Studying a designed binder for a Pedobacter CSD domain-containing protein

The target is a CSD domain-containing protein from Pedobacter, and the sequence shown may be only one domain of it. Cold-shock domains are small folds best known for binding nucleic acids. The binder is a small helical protein of 91 residues. Both the structures and the verdicts on binding are computed, the verdicts resting on how well the predicted interfaces rate; nothing here is measured.

Target sequence: MRKGIVILIDPVSDKGYIVDENEQDIPFFISSLTGGVEVGDRVTFEIKLSKSGLTAVSIAVYVEQPAKDQSLLPSPLSIYISKESPE

Starting binder sequence: MSEKTRRRFEKVLKKIEKRYEFYKGKSPDSYYYDSEIEQLLEYLKELMEEPDDEEIENAINFINYSYHNSPGFPEELYELIKEALKILKNR

In silico complex, binder last:
């Protein structure tokens, strides 16, 4: 499962965006949500490839254990286990 | 797409399928990418029948995201998938 933070919700366009652990913006359709999601929520998601491109699906609010896990995981680099990607 | 190009693509696609079956579920990290590879394989089969430049670029972006954001993603599979997409891009 992939993790990110919701940064935008625009009901008029039926679009939202998640910023992932590598600071990439991943679009999603608000109509695909099954529960309440707000800007600032930490979420898990999966990616889907369609003819319109990459979108986030299966979005669920992620309940974070504050501090315990975060103190050893500064930002995006530490979340990867050295998969040749420096960021 | 020419029959020659189609046959080249099909050979690479079959190799991807074979190598995917070898790697599938072998690593604790495969949770990140197995379903994404399966999505891509179905998408490549559709692209072979109706190639489209924008859809090819979308697939390239998708596999690049999957590879670079998945611990343990097999390098062999990534290179084979890029080869298949390059055949379509240069068709």
């Amino acid at each position: 499962m992939r993790k990110g933070i919701v940064i935008l919700i625009d009901p008029v366009s039926d679009k939202g965006y998640i910023v992932d652990e590598n600071e990439q913006d991943i679009p999603f359709f608000i109509s695909s949500l099954t529960g309440g999601v707000e800007v600032g929520d930490r979420v898990t998601f999966e990616i889907k490839l369609s003819k319109s491109g990459l979108t986030a699906v299966s979005i669920a609010v992620y309940v974070e254990q504050p501090a315990k896990d975060q103190s050893l995981l500064p930002s995006p680099l530490s979340i990867y286990i050295s998969k040749e990607s420096p960021e | 797409m020419s029959e020659k190009t189609r046959r080249r693509f099909e050979k690479v696609l079959k190799k991807i399928e074979k190598r995917y079956e070898f790697y599938k579920g072998k690593s604790p990290d495969s949770y990140y990418y197995d379903s994404e590879i399966e999505q891509l394989l179905e998408y490549l089969k559709e692209l072979m029948e109706e190639p489209d430049d924008e859809e090819i670029e979308n697939a390239i972006n998708f596999i690049n995201y999957s590879y670079h954001n998945s611990p343990g993603f097999p390098e062999e599979l990534y290179e084979l998938i890029k080869e298949a997409l390059k055949i379509l891009k240069n068709r």

The site on the target combines strands and loops. Ile26, Ile47, Leu49 and Leu54 offer greasy surface, Arg2, Lys48 and Lys51 bring positive charge, and Asp20 brings negative charge. Met1, Gln24, Asn22, Ser50 and Gly53 complete it. Each step below tests mutations on the working design, the best so far, which changes only when a step is predicted to bind better.

Step 1. Classify the effect of Y32E + E55R on interface affinity: enhancing, neutral, or detrimental?
Result: Neutral, by prediction, so the working design stays as it is. Tyr32, in a loop, gives a backbone hydrogen bond to the target's Arg2; Glu32 instead touches Met1 and bonds to its backbone. On helix 3, Glu55 lies against the target's Lys51, and Arg55 puts a second positive charge there. The new Met1 contacts may offset that repulsion.

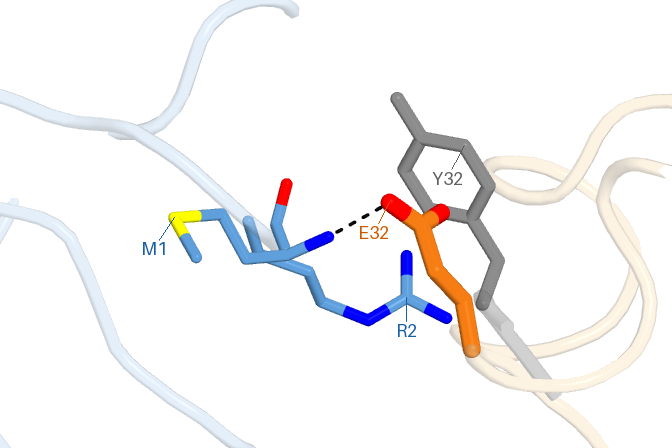
Close-up of Y32E, with the old side chain gray, the new one orange, and the target's Met1 and Arg2 blue. Each close-up shows one of several predicted models, with close polar atoms joined by dashes; the description keeps to bonds found in a majority of the models.

Step 2. I wonder if you could help me understand the effect of Y32F + E75R on how well the binder recognises the target.
Result: Recognition is predicted to improve, and this variant becomes the working design. Phe32 loses the backbone hydrogen bond to the target's Arg2 and has no steady contact of its own. Residue 75, on helix 4, has none before or after. The visible gain is next door, where the binder's Tyr33 now touches Met1 and Arg2 and bonds to the backbone of Met1. That may explain the result, but the two mutations cannot be separated.

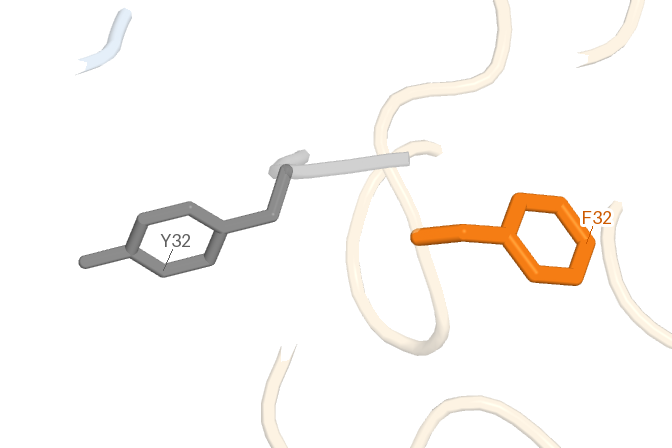
Close-up of Y32F, with the old binder laid onto the new pose and no target residue close enough to be drawn.

Step 3. Claim: the Y43F + E55A + S70N variant and the working design bind the target about equally. True or false?
Result: False; the variant is predicted to bind worse, and it is set aside. On helix 2, Phe43 still covers the target's Leu49 and Ser50 and also reaches Lys51, while Ala55 keeps touching Lys51. In the loop after helix 3, however, Ser70 had a hydrogen bond to Arg2, and Asn70 hardly meets it. Tyr33 also loses its contacts with Met1 and Arg2. These losses around Arg2 probably matter, though no single mutation can be blamed.

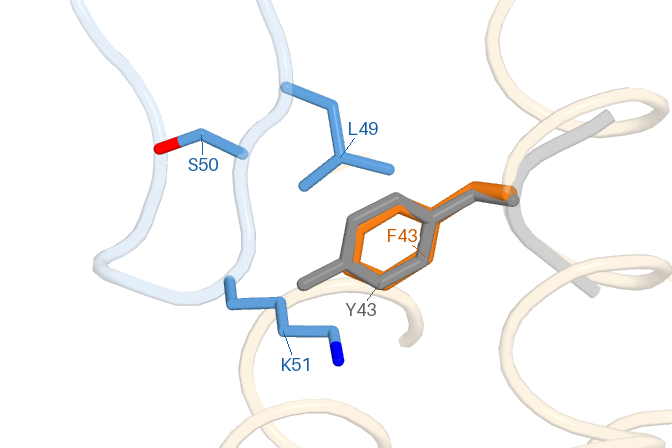
Close-up of Y43F with the target's Leu49, Ser50 and Lys51.

Step 4. Is this binder improved by Y33A + S70T?
Result: It appears not; the prediction is about the same, and the working design is kept. Tyr33, in a loop, touches the target's Met1 and Arg2, and Ala33 is too small to do much more than graze Arg2. Thr70 keeps the hydrogen bond to Arg2, as its hydroxyl allows. The binder's Asn69 also loses some contact with Asn22 and Gln24. Keeping the bond at position 70 may help the variant hold level.

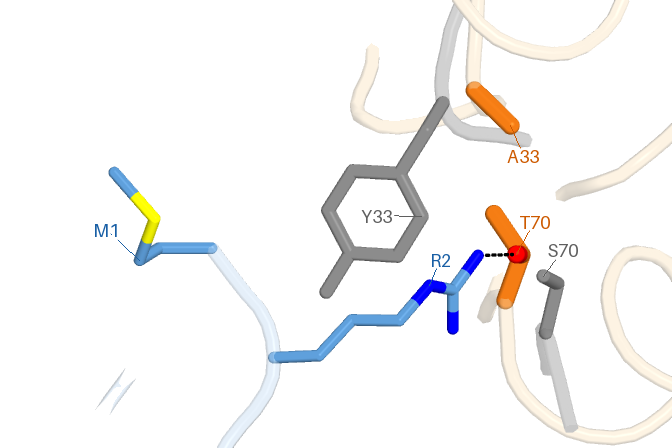
Close-up of Y33A and S70T with the target's Met1 and Arg2.

Step 5. Classify the effect of E36L + Y65I on interface affinity: enhancing, neutral, or detrimental?
Result: Detrimental, and by a large margin in the prediction; the working design stands. Glu36, on helix 2, forms a salt bridge with the target's Arg2 and rests on Ile47. Tyr65, on helix 3, spans Arg2, Asp20, Gln24, Ile26, Ile47 and Leu54, with a hydrogen bond to Asp20. The variant has no dependable modelled pose, so its new contacts cannot be read. Leucine has no charge to pair with Arg2, and isoleucine no hydroxyl for Asp20, which together may be too much to lose.

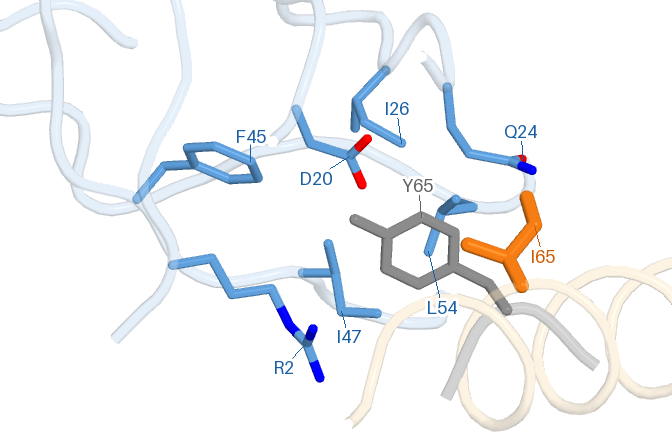
Close-up of Y65I with the target's Arg2, Asp20, Gln24, Ile26, Phe45, Ile47 and Leu54.

Step 6. I wonder if you could help me understand the effect of Y33V + Q39S on how well the binder recognises the target.
Result: Recognition is predicted to suffer, and the variant is dropped. Gln39, on helix 2, uses its side chain to hydrogen-bond the backbone of the target's Ile47 and Leu49. Ser39 only skims Lys48 and Leu49, probably because it is too short. Val33 has no steady contact, and Glu55 comes away from Lys51. Phe32 gains contact with Arg2, evidently not enough to compensate.

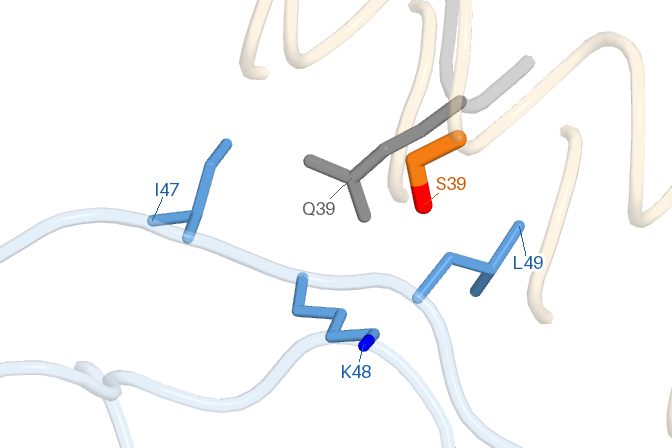
Close-up of Q39S with the target's Ile47, Lys48 and Leu49.

Step 7. Claim: the Y43F + E55S + F62L variant and the working design bind the target about equally. True or false?
Result: False; the variant is predicted to bind worse, and nothing is carried forward. Phe62, on helix 3, covers the target's Ile47, Lys48, Leu49 and Leu54. Leu62 keeps the three greasy partners but gives up Lys48, perhaps because it is smaller and lacks the flat ring. Ser55 makes only slight contact with Lys51, and Tyr33 again lets go of Met1 and Arg2. Phe43 holds its place on Leu49 and Ser50 and adds Lys51.

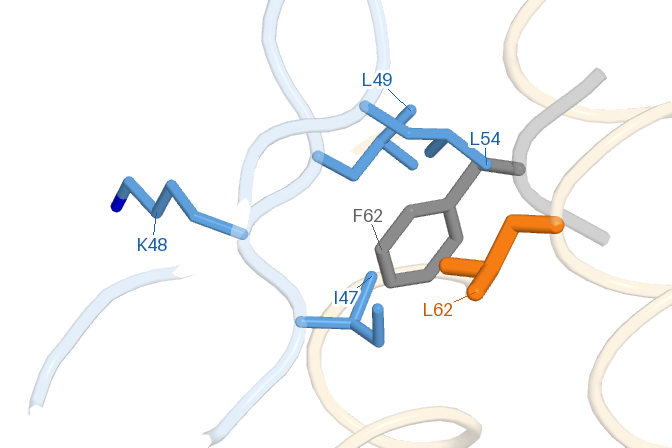
Close-up of F62L with the target's Ile47, Lys48, Leu49 and Leu54.

Step 8. Is this binder improved by E36L + Y65F + S66E?
Result: It appears not; predicted binding worsens greatly, and the working design remains. Before the change, Glu36 pairs with the target's Arg2, Tyr65 bonds to Asp20, and Ser66, also on helix 3, is only marginally near Arg2. No trustworthy pose emerges for the variant. Phe65 keeps the aromatic ring but not the hydroxyl, and Leu36 again removes the charge facing Arg2, so lost polar pairing is a likely cause.

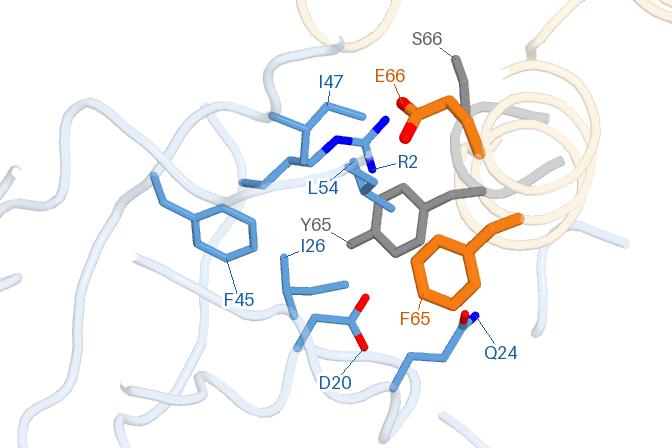
Close-up of Y65F and S66E, laid onto the earlier design's pose, with the target's Arg2, Asp20, Gln24, Ile26, Phe45, Ile47 and Leu54.

Step 9. Classify the effect of E36T + E55N on interface affinity: enhancing, neutral, or detrimental?
Result: Detrimental, with a large predicted drop; the variant is not kept. This time the contacts can be read. Thr36 has only faint contact with the target's Arg2 and Ile47, and Asn55 is similarly faint at Lys51. Tyr33 loses Met1 and Arg2, although the backbone of Phe32 regains a hydrogen bond to Arg2. Both mutations remove a negative charge facing a positive target residue, which probably weakens the interface.

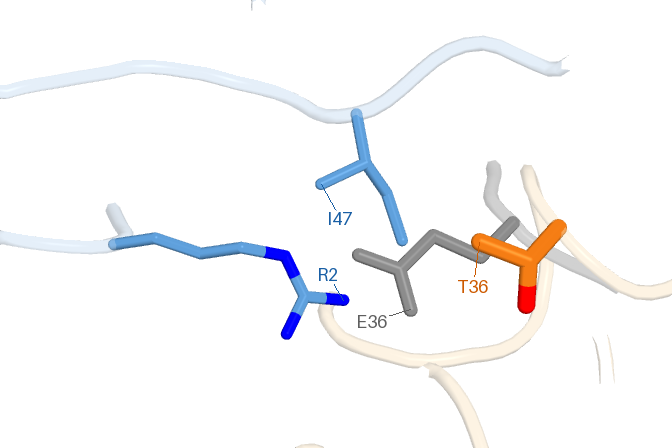
Close-up of E36T with the target's Arg2 and Ile47.

Step 10. I wonder if you could help me understand the effect of Y65D + S70D on how well the binder recognises the target.
Result: Recognition is predicted to suffer badly, and the working design is unchanged. Tyr65 had combined broad contact with a hydrogen bond to the target's Asp20, and Ser70 had bonded to Arg2. With aspartate at both positions, no reliable pose is found. Asp65 is small, lacks a ring, and would bring negative charge near Asp20, a plausible source of trouble.

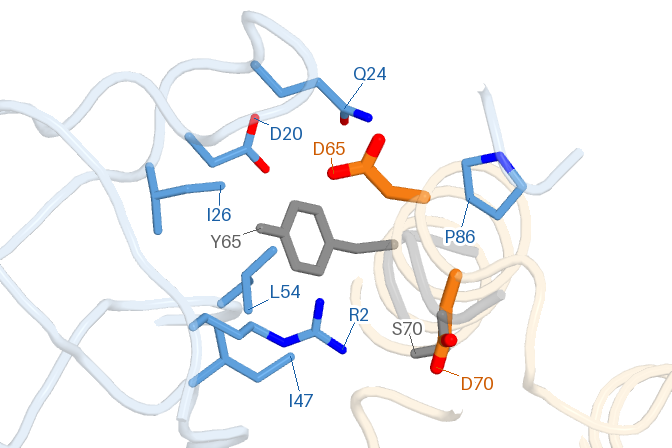
Close-up of Y65D and S70D, laid onto the earlier design's pose, with the target's Arg2, Asp20, Gln24, Ile26, Ile47, Leu54 and Pro86.

Step 11. Claim: the Y33F + E36I variant and the working design bind the target about equally. True or false?
Result: False; the variant is predicted to bind far worse, and it goes no further. Ile36 still covers the target's Ile47 but cannot form the salt bridge with Arg2. Phe33 has no steady contact, and Tyr65 loses touch with Arg2. Contacts from Tyr43 to Ser50 and from Glu55 to Lys51 go as well. Greasy contact at position 36 apparently does not replace the charge.

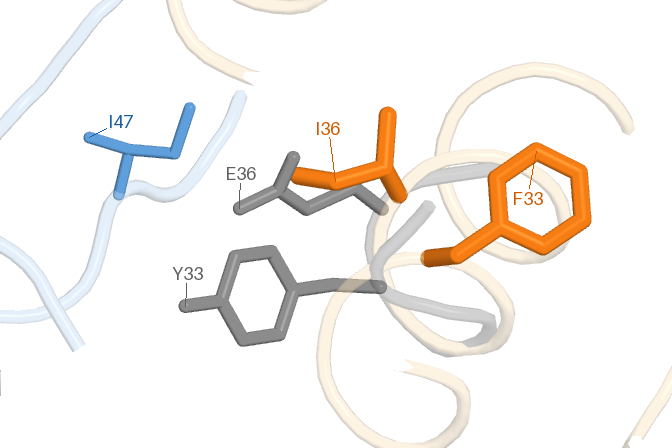
Close-up of E36I and Y33F, with the old binder laid onto the new pose and the target's Ile47 drawn.

Step 12. Is this binder improved by Y33M + Q39K + F62A?
Result: It appears not; predicted binding worsens greatly, and the working design holds. The three original residues serve different areas: Tyr33 meets the target's Met1 and Arg2, Gln39 bonds to the backbone of Ile47 and Leu49, and Phe62 covers the greasy patch beside them. The variant yields no dependable pose. Ala62 offers little surface for that patch, a likely contributor, but the three effects cannot be told apart.

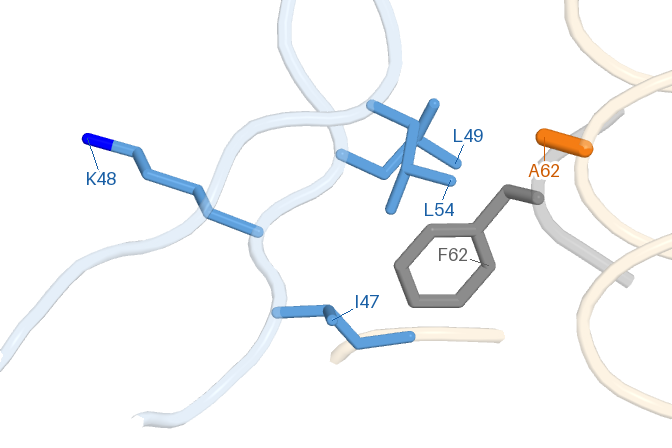
Close-up of F62A, laid onto the earlier design's pose, with the target's Ile47, Lys48, Leu49 and Leu54.

Step 13. Classify the effect of E36S + H68F on interface affinity: enhancing, neutral, or detrimental?
Result: Detrimental, by prediction, and the variant is passed over. Ser36 is left with weak contact to the target's Arg2 and Ile47, and the salt bridge is gone, as expected for a short uncharged side chain. Residue 68, on helix 3, has only marginal contact with Asn22 either way. Tyr33 loses Met1 and Arg2, while the binder's Leu40 gains Leu49.

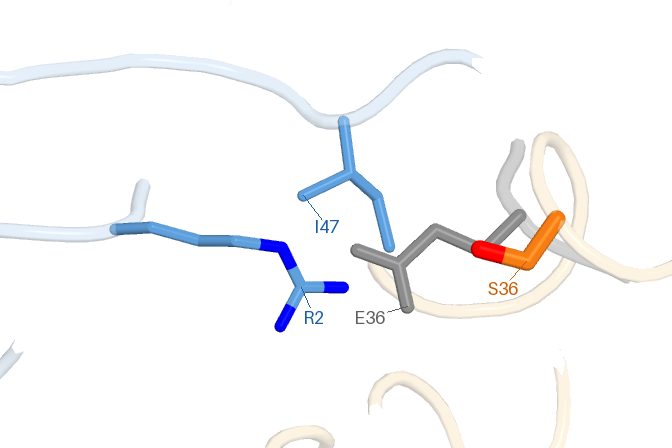
Close-up of E36S with the target's Arg2 and Ile47.

Step 14. I wonder if you could help me understand the effect of Y43W + E55D + N58L on how well the binder recognises the target.
Result: Recognition is predicted to improve, and this variant becomes the working design. Trp43 stays on the target's Leu49 and Ser50. Asp55 keeps its contact with Lys51 and adds a salt bridge. On helix 3, Asn58 had bonded to the backbone of Lys51 and touched Gly53; Leu58 trades that bond for contact with both residues. Tyr33 loses its bond to the Met1 backbone. The new charge pairing probably helps, but the three mutations share the credit.

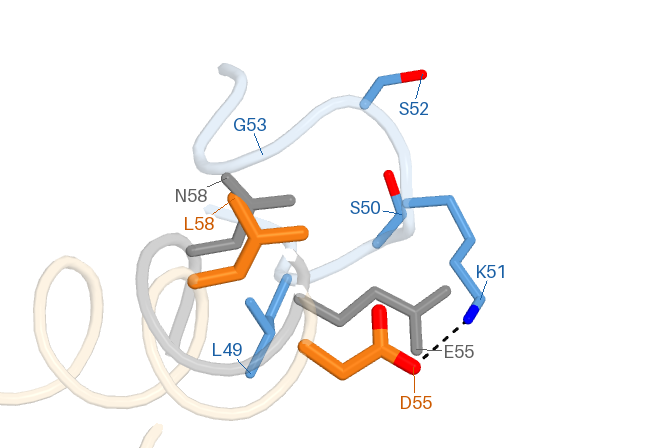
Close-up of N58L and E55D with the target's Leu49, Ser50, Lys51, Ser52 and Gly53.

Step 15. Claim: the F62Y + S66A variant and the working design bind the target about equally. True or false?
Result: False; the variant is predicted to bind far worse, and the working design stays. Phe62 sits over the target's Ile47, Lys48, Leu49 and Leu54, whereas Ser66 hardly meets Arg2. No reliable pose is found after the change. Tyr62 keeps a ring but adds a polar hydroxyl, which may suit this mostly greasy patch poorly.

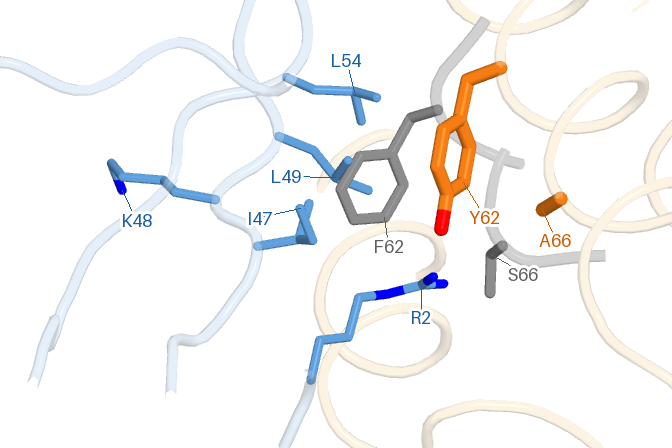
Close-up of F62Y and S66A with the target's Arg2, Ile47, Lys48, Leu49 and Leu54.

Step 16. Is this binder improved by Q39H + S70Q?
Result: It appears not; predicted binding worsens greatly, and the variant is discarded. Gln39 had bonded to the backbone of the target's Ile47 and Leu49, and Ser70 to Arg2. The model settles on no clear pose, so the fate of these bonds is unknown. Both replacements are polar, so polarity alone is evidently not enough; differences in shape and size may be to blame.

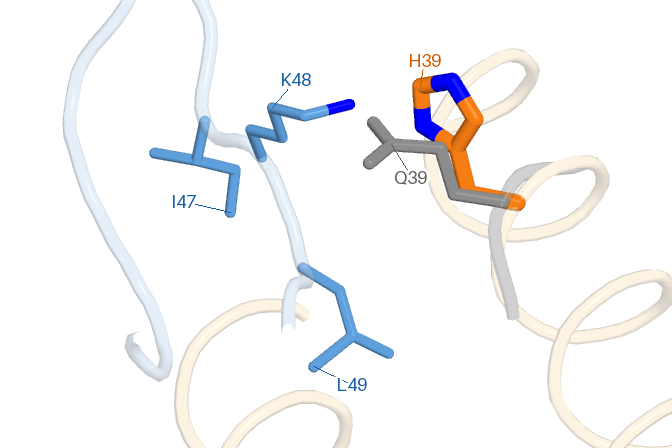
Close-up of Q39H, laid onto the earlier design's pose, with the target's Ile47, Lys48 and Leu49.

Step 17. Classify the effect of F62E + N69D + S70T on interface affinity: enhancing, neutral, or detrimental?
Result: Detrimental, with a large predicted loss, so the working design is retained. Phe62 covers the greasy patch, and Asn69, at the end of helix 3, bonds to the target's Asn22 and Gln24 and, through its backbone, to Arg2. No dependable pose remains. Glu62 would set a charge against Ile47, Leu49 and Leu54, a likely problem. Thr70 is a less likely cause, since it kept its bond to Arg2 in step 4.

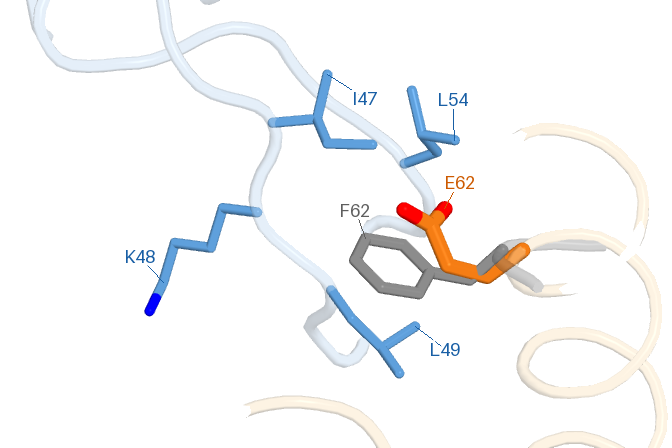
Close-up of F62E, laid onto the earlier design's pose, with the target's Ile47, Lys48, Leu49 and Leu54.

The best design overall is therefore the one from step 14, carrying Y32F + E75R + Y43W + E55D + N58L. It is predicted to bind far better than the start, with a confidently modelled interface.

Final binder sequence: MSEKTRRRFEKVLKKIEKRYEFYKGKSPDSYFYDSEIEQLLEWLKELMEEPDDEDIELAINFINYSYHNSPGFPRELYELIKEALKILKNR

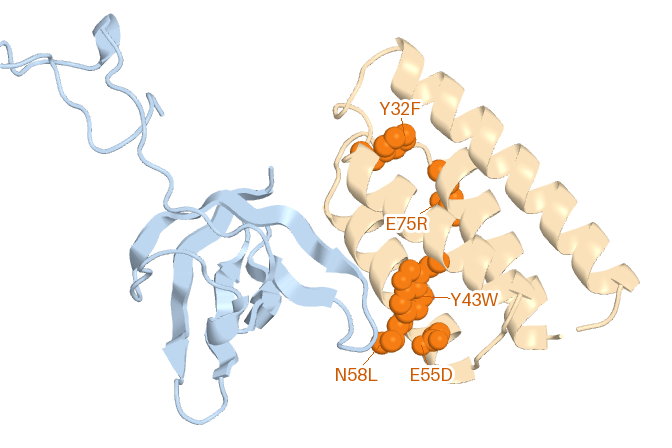
The whole final complex, with the target pale blue, the binder pale orange, and the side chains that differ from the start shown as orange spheres.

What does this target want from a binder? The predictions favor a large, purely greasy aromatic at position 62, over the target's Ile47, Leu49 and Leu54: leucine, alanine, tyrosine and glutamate all came with losses. They favor tyrosine at 65, where both a ring and a hydroxyl seem useful, and glutamate at 36, facing Arg2, since no uncharged replacement held level. Glutamine at 39 suits the exposed backbone of Ile47 and Leu49. At 70, a small hydroxyl side chain, serine or threonine, is the safer choice for Arg2.

Around Lys51, the best design combines aspartate at 55 with leucine at 58 and tryptophan at 43, though their separate effects are unknown. Position 55 is not strict, as arginine there came out neutral alongside Y32E. Tyr33 makes useful contacts, yet alanine was tolerated beside S70T. The things to avoid are charge on the greasy patch, loss of the negative charge facing Arg2, and side chains too short to reach their partners. Because most mutations were tested together, these remain leanings of the predictions rather than settled rules.